# Mutating a minibinder against an FdxN element excision controlling factor

The target is the FdxN element excision controlling factor protein from Bacteroidota, possibly a single domain of it.

Target sequence: MSEKRERYRQILLDLLQQWAAYTPVNLSEAEGQIIADLQRDHFQLVRLGWQGDAFVHNTVFHFDIKEDGKIWIQANWTDTDIAADLVSRGVEKNDIVLGFQPPRYRPYTGYATA

Starting binder: MSHFNFFERFDFYDPEDRYKLQILQSLAISLLKRILKLKNPEKLIEELEEKAESVDPDNIDEAFEDFEEIIEAIEKEEEKEQ

Co-folded model of the target and the binder:
Amino acid sequence: MSEKRERYRQILLDLLQQWAAYTPVNLSEAEGQIIADLQRDHFQLVRLGWQGDAFVHNTVFHFDIKEDGKIWIQANWTDTDIAADLVSRGVEKNDIVLGFQPPRYRPYTGYATA
Amino acid sequence: MSHFNFFERFDFYDPEDRYKLQILQSLAISLLKRILKLKNPEKLIEELEEKAESVDPDNIDEAFEDFEEIIEAIEKEEEKEQ
Repeated sequence: MSEKRERYRQILLDLLQQWAAYTPVNLSEAEGQIIADLQRDHFQLVRLGWQGDAFVHNTVFHFDIKEDGKIWIQANWTDTDIAADLVSRGVEKNDIVLGFQPPRYRPYTGYATA
Repeated sequence: MSHFNFFERFDFYDPEDRYKLQILQSLAISLLKRILKLKNPEKLIEELEEKAESVDPDNIDEAFEDFEEIIEAIEKEEEKEQ
């Protein structure tokens, strides 16, 4: 396991912990849960709970670290530019893929295409 | 800029439409970042904003064509500035 991969793993966990502690005003009864497979490097933040008569159960973030050490952003259901946040935390732009983007649009993102 | 949501006005639960809007929102932010690097970004910022505001909730697929036109316009301006 490379030192860079371990750094990226810790960056993702720190980011997810920060977001899990945040409670949106309109989701006072919903909680953030971190679900991570550290053996395969799959990382999610899920928000769940009742808001009025609606049950909220949504992925907030889904990140993978692939075998080549790149971070794939598979889901981002916030209005935050989470790829830019990863860069500010020390992730290299060429190590980020916007996995939710169709491959044809990835060249325009400024991140890696794969 | 990281808090700007071009499509905040939409409120629906169709999963396919949600994924399309996620793609468009992320693409709009990426394009805005590229436009801001141009010497004269103002016209393309206005065009991007107009395309985003005109997205029809009953025909989201048309927005992809509009955004591809913005991509082409950005590429032409970038080539002129090289």

Every structure and outcome here is a computed prediction, with no binding experiment behind it.

## Helices 2 and 4 against target W77, F100 and Y105

The first step makes the binder mutations I23L, R34D and E68V. I23 rests against target P102 and Y105, with a backbone hydrogen bond to Q101, and R34 grazes target P107 and Y108. E68 forms a salt bridge with target R104 and both touches and hydrogen-bonds to Y105. The variant scores far below the start and has no reliable bound pose. Valine cannot make glutamate's polar bonds, which may matter, but any of the three mutations could be responsible.

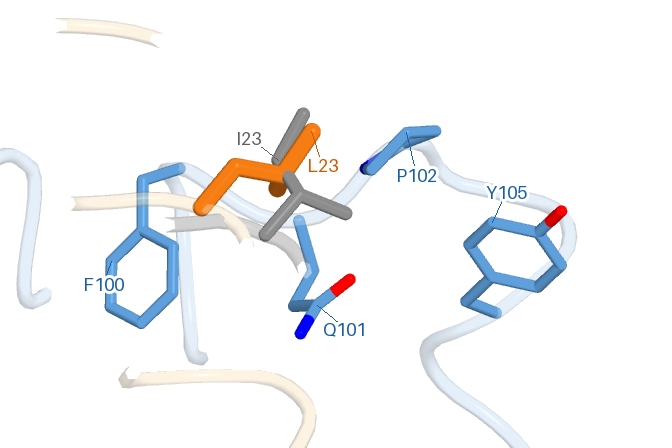
I23L laid onto the earlier pose, with the old side chain gray, the new one orange, and target F100, Q101, P102 and Y105 blue. In every panel, a dashed line is a polar contact in that particular model; some don't hold up in repeat predictions, and the text doesn't count them.

Again from the start, Q22M is paired with E68D. Q22 hydrogen-bonds to the backbone of target N76 and lies against W77 and F100, while E68 holds target R104 and Y105. The modelled interface improves, and both mutations enter the best design so far. M22 gives up the hydrogen bond but packs against target A75, N76, W77 and F100, and the shorter D68 retains its salt bridge and hydrogen bond. Flexible, nonpolar methionine plausibly suits the aromatic patch, though the gain belongs to the pair.

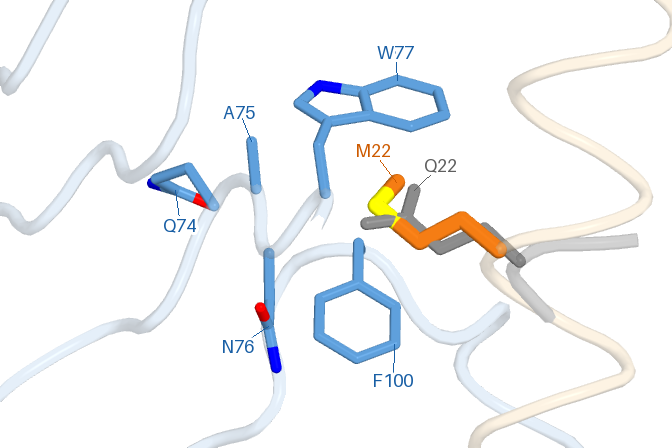
Q22M beside target Q74, A75, N76, W77 and F100.

Next, R18M replaces an arginine lying against target W77, and M22V replaces the methionine spanning target A75, N76, W77 and F100. The modelled interface deteriorates sharply, and the binder cannot be placed with confidence. Valine may be too short to cover the patch, and losing the arginine may add to the cost.

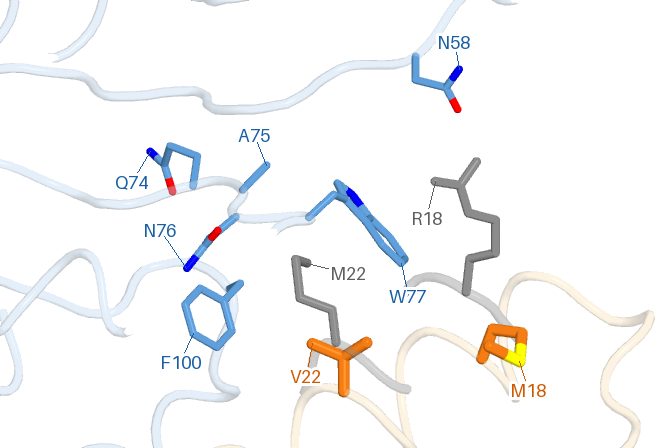
M22V and R18M with target N58, Q74, A75, N76, W77 and F100.

S26V and I29E follow. S26 touches target F100 and hydrogen-bonds to Q101, while I29 only brushes target D81. This pair scores below the best design so far. V26 still meets F100 but has no hydroxyl for Q101, and E29 makes no lasting contact. Binder L31 gains target Y108, while binder N5 loses target D79. The missing hydrogen bonds are a likely cost, as is a new acid near D81.

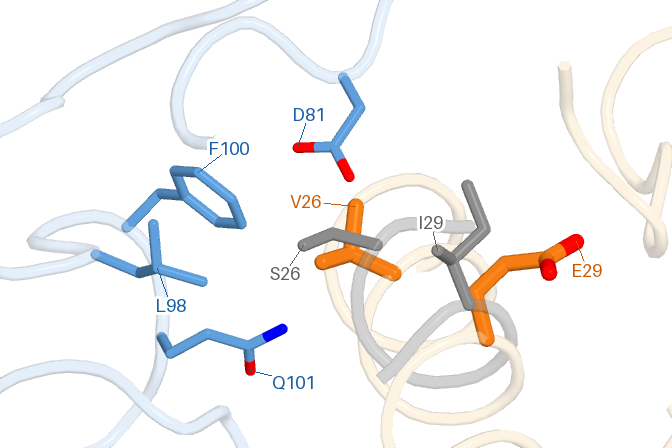
S26V and I29E near target D81, L98, F100 and Q101.

Y19F, M22I and I23L alter a stretch of helix 2. Y19 touches target W77, M22 covers the patch around W77 and F100, and I23 meets target F100, Q101, P102 and Y105. The result falls far below the best design so far, with no dependable pose. Each swap is chemically mild, which suggests that this surface needs particular shapes as well as hydrophobicity.

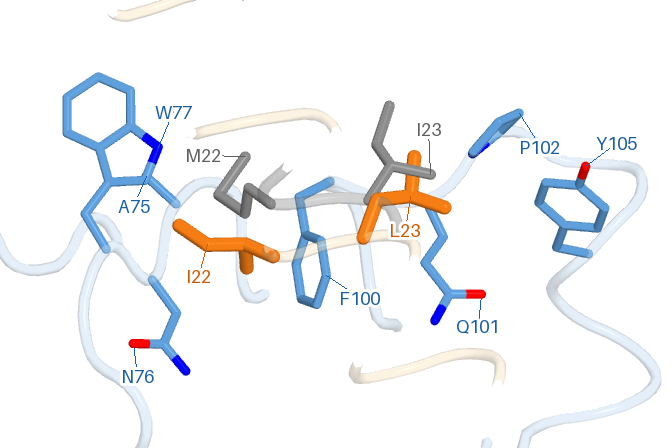
I23L and M22I among target A75, N76, W77, F100, Q101, P102 and Y105.

The next step combines F7I, R18M and I23W. F7 and R18 both lean on target W77, and I23 sits among target F100, P102 and Y105. The modelled interface deteriorates greatly, leaving the placement uncertain. Tryptophan may crowd position 23 just as W77 loses two familiar partners, but these effects cannot be separated.

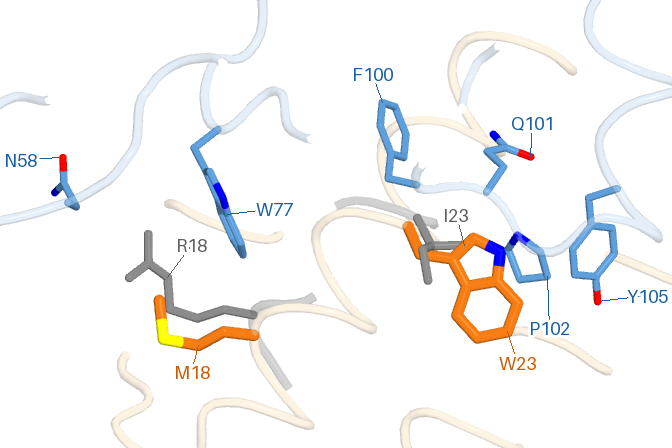
I23W and R18M with target N58, W77, F100, Q101, P102 and Y105.

## The binder's outer surface and the contacts at target Y108 and D79

H3I, R9K and S54K change the N-terminal loop, helix 1 and helix 3, at residues without steady target contacts. The variant scores about level with the best design so far and is not kept. The new side chains also stay clear of the target, which probably explains the indifference.

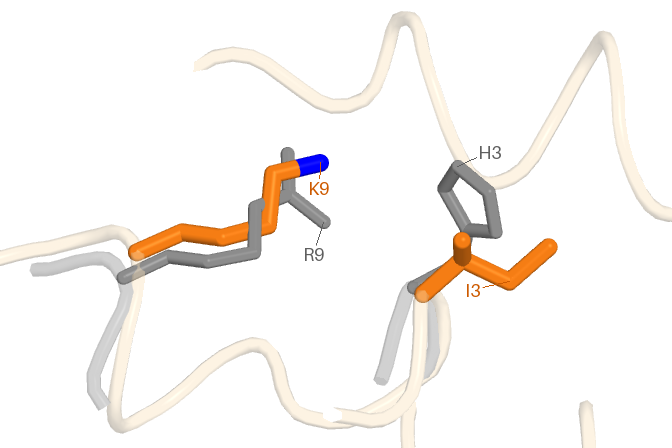
H3I and R9K, with no target residue close enough to draw.

On helix 4, E62D changes a residue with no stable contact, and E75K replaces one that touches and hydrogen-bonds to target Y108. The modelled interface is essentially unchanged in quality, and neither mutation is adopted. K75 only skims Y108, so the glutamate's hydrogen bond appears dispensable.

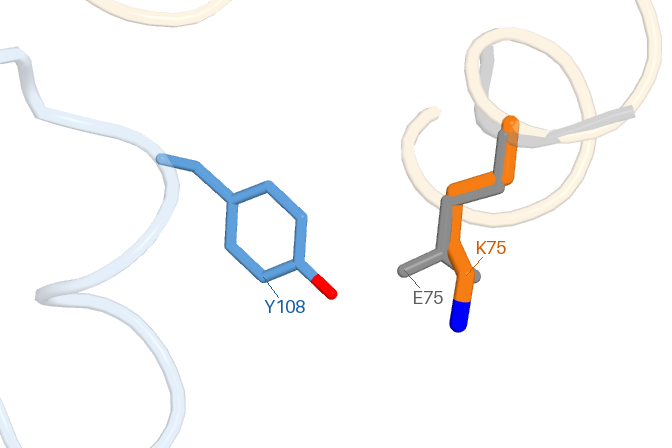
E75K beside target Y108.

N5A and E75L each replace a residue that both touches and hydrogen-bonds to the target, at D79 and Y108 respectively. Together they score far below the best design so far, and no trustworthy pose emerges. Since lysine is tolerated at position 75, suspicion falls on the lost bond to D79, although leucine at 75 could carry its own penalty.

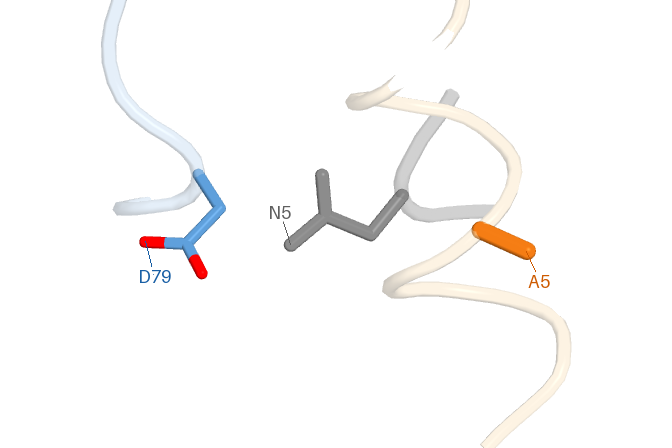
N5A laid onto the earlier pose, beside target D79.

N5S comes next, with D17I and E72K. Of the old residues, only N5 steadily engages the target, at D79. The variant scores above the best design so far and takes its place, carrying all three mutations forward. S5 hydrogen-bonds to D79 through both side chain and backbone, while I17 and K72 make no persistent contact. Binder H3 now settles against target W19 and Y22 and forms a backbone-to-backbone bond with D79. A small polar serine may let the N-terminus sit closer, though it is not tested alone.

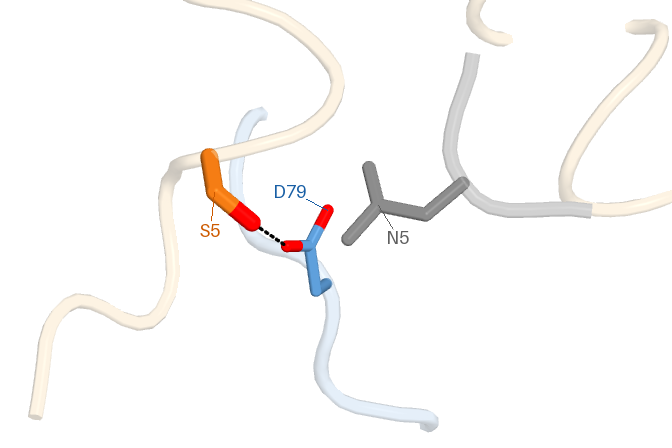
N5S beside target D79, with the old binder laid onto the new pose.

L32R and D56N affect helix 2 and a loop, where neither old residue has a regular target partner. The variant roughly ties with the best design so far, which stays in place. Neither new residue finds a partner, and binder H3 loses its contacts with target W19, Y22 and D79. Those contacts apparently contribute little.

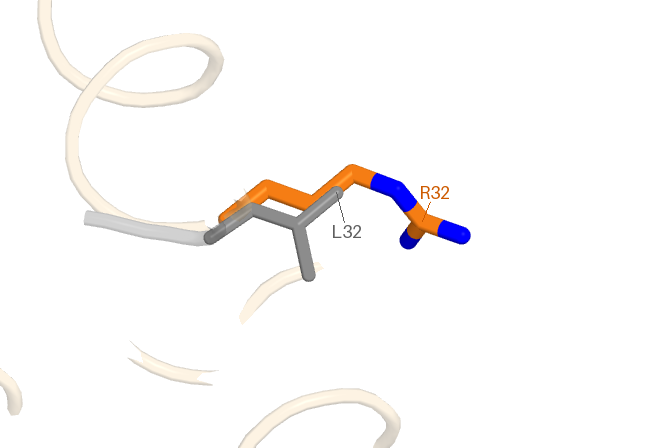
L32R, with no target residue near enough to show.

Y19E, S54K and D66F are then tried together. Y19 lies against target W77, and the other two have no steady contact. The modelled interface deteriorates markedly. E19 hardly reaches W77, K54 and F66 remain off the target, and H3 again lets go, though binder E8 gains target L27. Trading an aromatic ring for a charge beside tryptophan is a likely cause, but D66F may contribute.

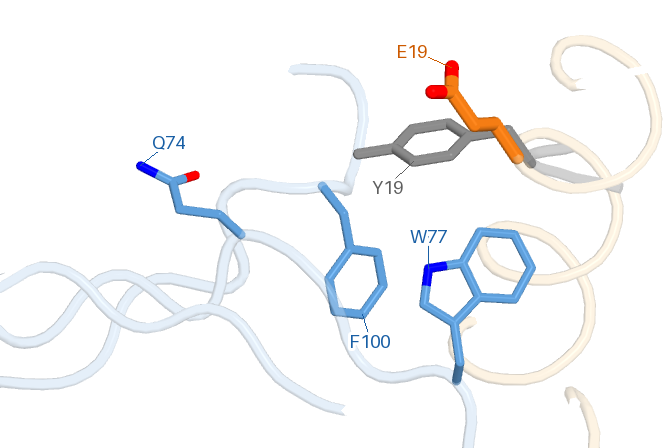
Y19E with target Q74, W77 and F100.

D56N and D66F now appear as a pair, both replacing aspartates outside the contact surface. They score below the best design so far. Neither new residue contacts the target, yet binder H3 and Q25 lose hydrogen bonds to target D79, and binder D68 stops packing against target Y105. Direct contacts do not explain this. Because D56N is tolerated alongside L32R, an indirect effect of F66 seems more likely.

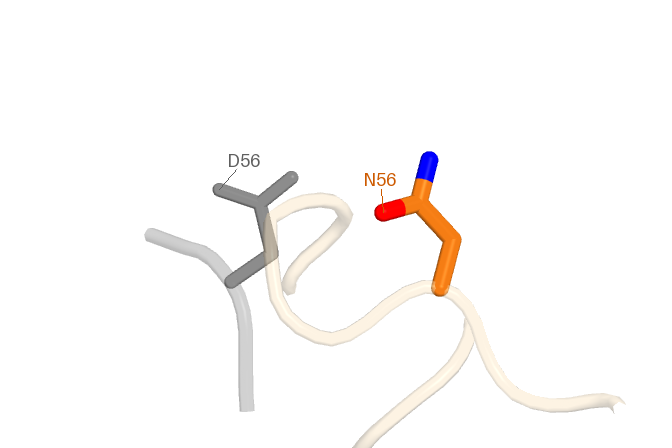
D56N, with the old binder laid onto the new pose and no target residue in drawing range.

## The N-terminal aromatic residues

F4T is combined with S30R. F4 nestles among target W19, P24, R47, V60 and T78, whereas S30 lightly touches target L98, Y108 and T109. A large deterioration of the modelled interface follows. T4 holds none of the phenylalanine's contacts, while R30 gains a salt bridge with target D81 and packs against T109. The new charge pair seemingly cannot repay the loss of a well-surrounded ring.

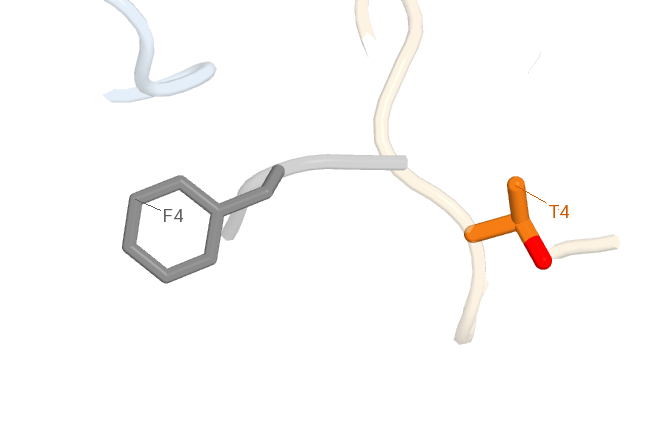
F4T, with the old binder laid onto the new pose and no target residue close enough to draw.

F6Y and F7W enlarge two rings on helix 1. F6 bonds to target D79 through its backbone, and F7 touches target W77 and T78. The variant scores below the best design so far. Y6 now packs against W77 and T78, and W7 additionally reaches target L27 and V60. However, binder H3 and S5 each lose a hydrogen bond to D79, and binder F4 loses T78. The larger rings may displace their neighbours.

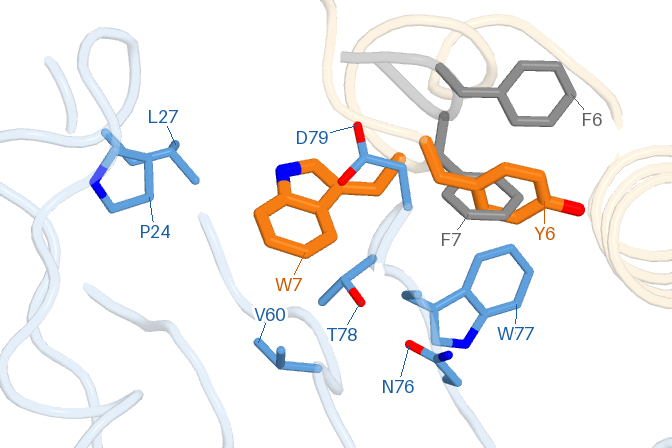
F7W and F6Y among target P24, L27, V60, N76, W77, T78 and D79.

## Around target F100 and Y108

S26E replaces the serine that touches target F100 and bonds to Q101, while I71L changes a residue lying against target Y105 and Y108. This design lands far below the best design so far. L71 keeps both tyrosines. E26 still touches F100, but exchanges Q101 for target N76 and sits near the negative target D81. Binder Q25 shifts its bond from target D79 to T78, and binder R34 loses its bond to target P107. Repulsion is a plausible cause, and the lost Q101 bond echoes S26V.

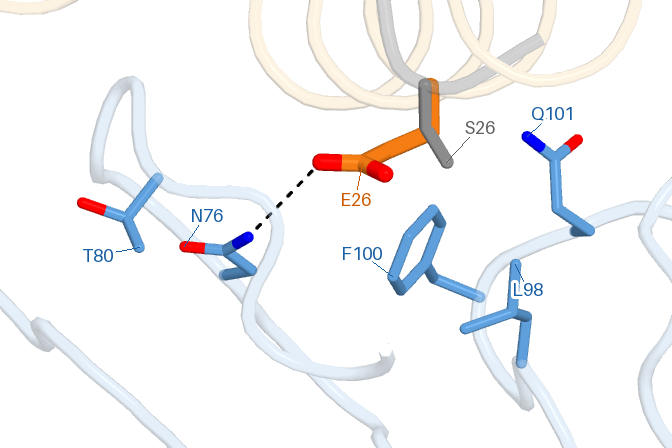
S26E with target N76, T80, L98, F100 and Q101.

In the step combining F12P, F67I and E75V, only E75 starts with a steady target contact, at Y108. The modelled interface deteriorates severely, with no credible pose to inspect. The two phenylalanines may support the binder's own fold, and proline would constrain the loop. As with E75L, a nonpolar residue at 75 also remains a suspect.

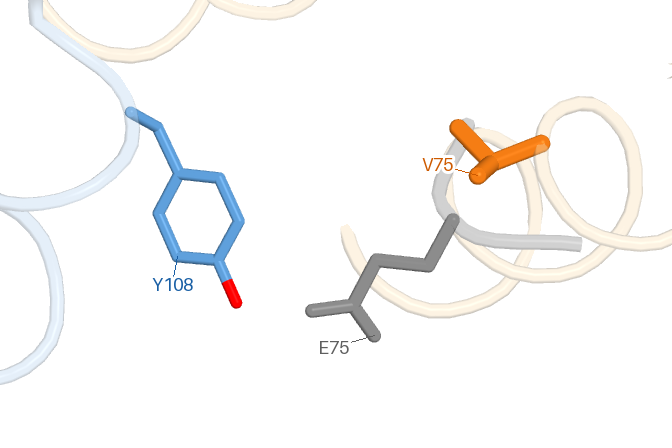
E75V laid onto the earlier pose, beside target Y108.

H3I and M22Q replace the histidine touching target W19, Y22 and D79 and the methionine covering target A75, N76, W77 and F100. The pair scores below the best design so far. Q22 recovers its bond to the N76 backbone but packs only against F100. I3 makes no lasting contact, and binder F4 loses target W19, V60 and T78. This fits a preference for methionine at 22, though the loosened N-terminus may share the blame.

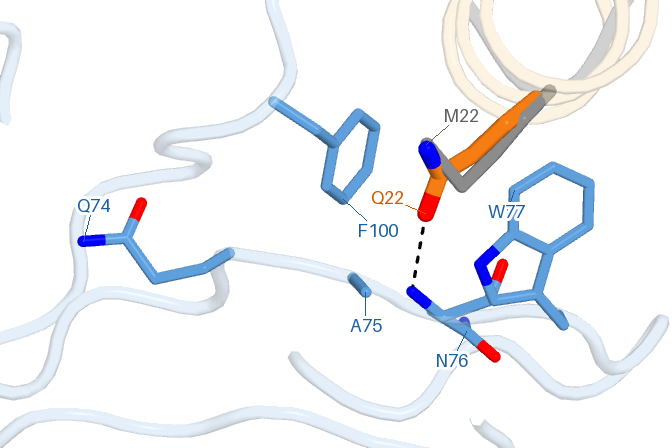
M22Q beside target Q74, A75, N76, W77 and F100.

## The whole interface

The overall best design carries N5S, D17I, Q22M, E68D and E72K. It scores far above the start, and its interface is predicted with confidence.

Final binder: MSHFSFFERFDFYDPEIRYKLMILQSLAISLLKRILKLKNPEKLIEELEEKAESVDPDNIDEAFEDFDEIIKAIEKEEEKEQ

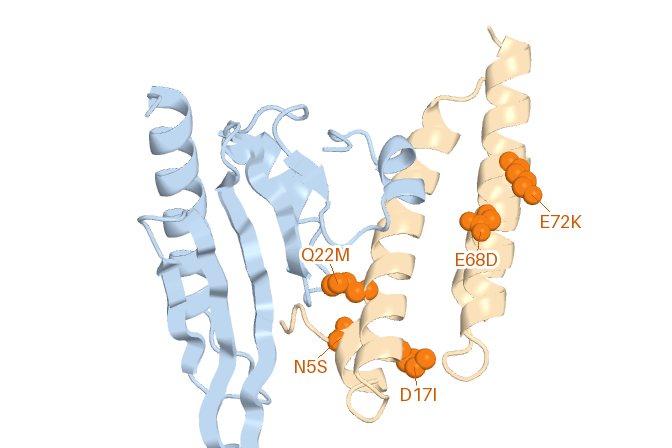
The final complex, with the target pale blue, the binder pale orange, and side chains that differ from the start as orange spheres.

The predictions favor a binder that covers this target's aromatic residues with closely fitting side chains. On helix 2, that means methionine at 22 against target W77 and F100, arginine at 18 and tyrosine at 19 beside W77, and isoleucine at 23 against target F100, P102 and Y105. At the N-terminus, they favor phenylalanine at 4 among target W19, P24 and V60, and phenylalanines at 6 and 7 over larger rings.

The favored polar contacts come from small side chains: serine at 5 for target D79, serine at 26 for target Q101, and aspartate at 68 for target R104 and Y105, where glutamate also makes both bonds. In the model, binder K33 adds a salt bridge to target D81, while binder L27, F64 and I71 cover target Y105.

The predictions disfavor acids near target W77 or D81, β-branched residues at 22, a small residue at 4, and nonpolar replacements at 5, 26, 68 and possibly 75. Positions away from the target are often tolerant, but not reliably so. Because every step changes several residues, each single-position preference remains an inference.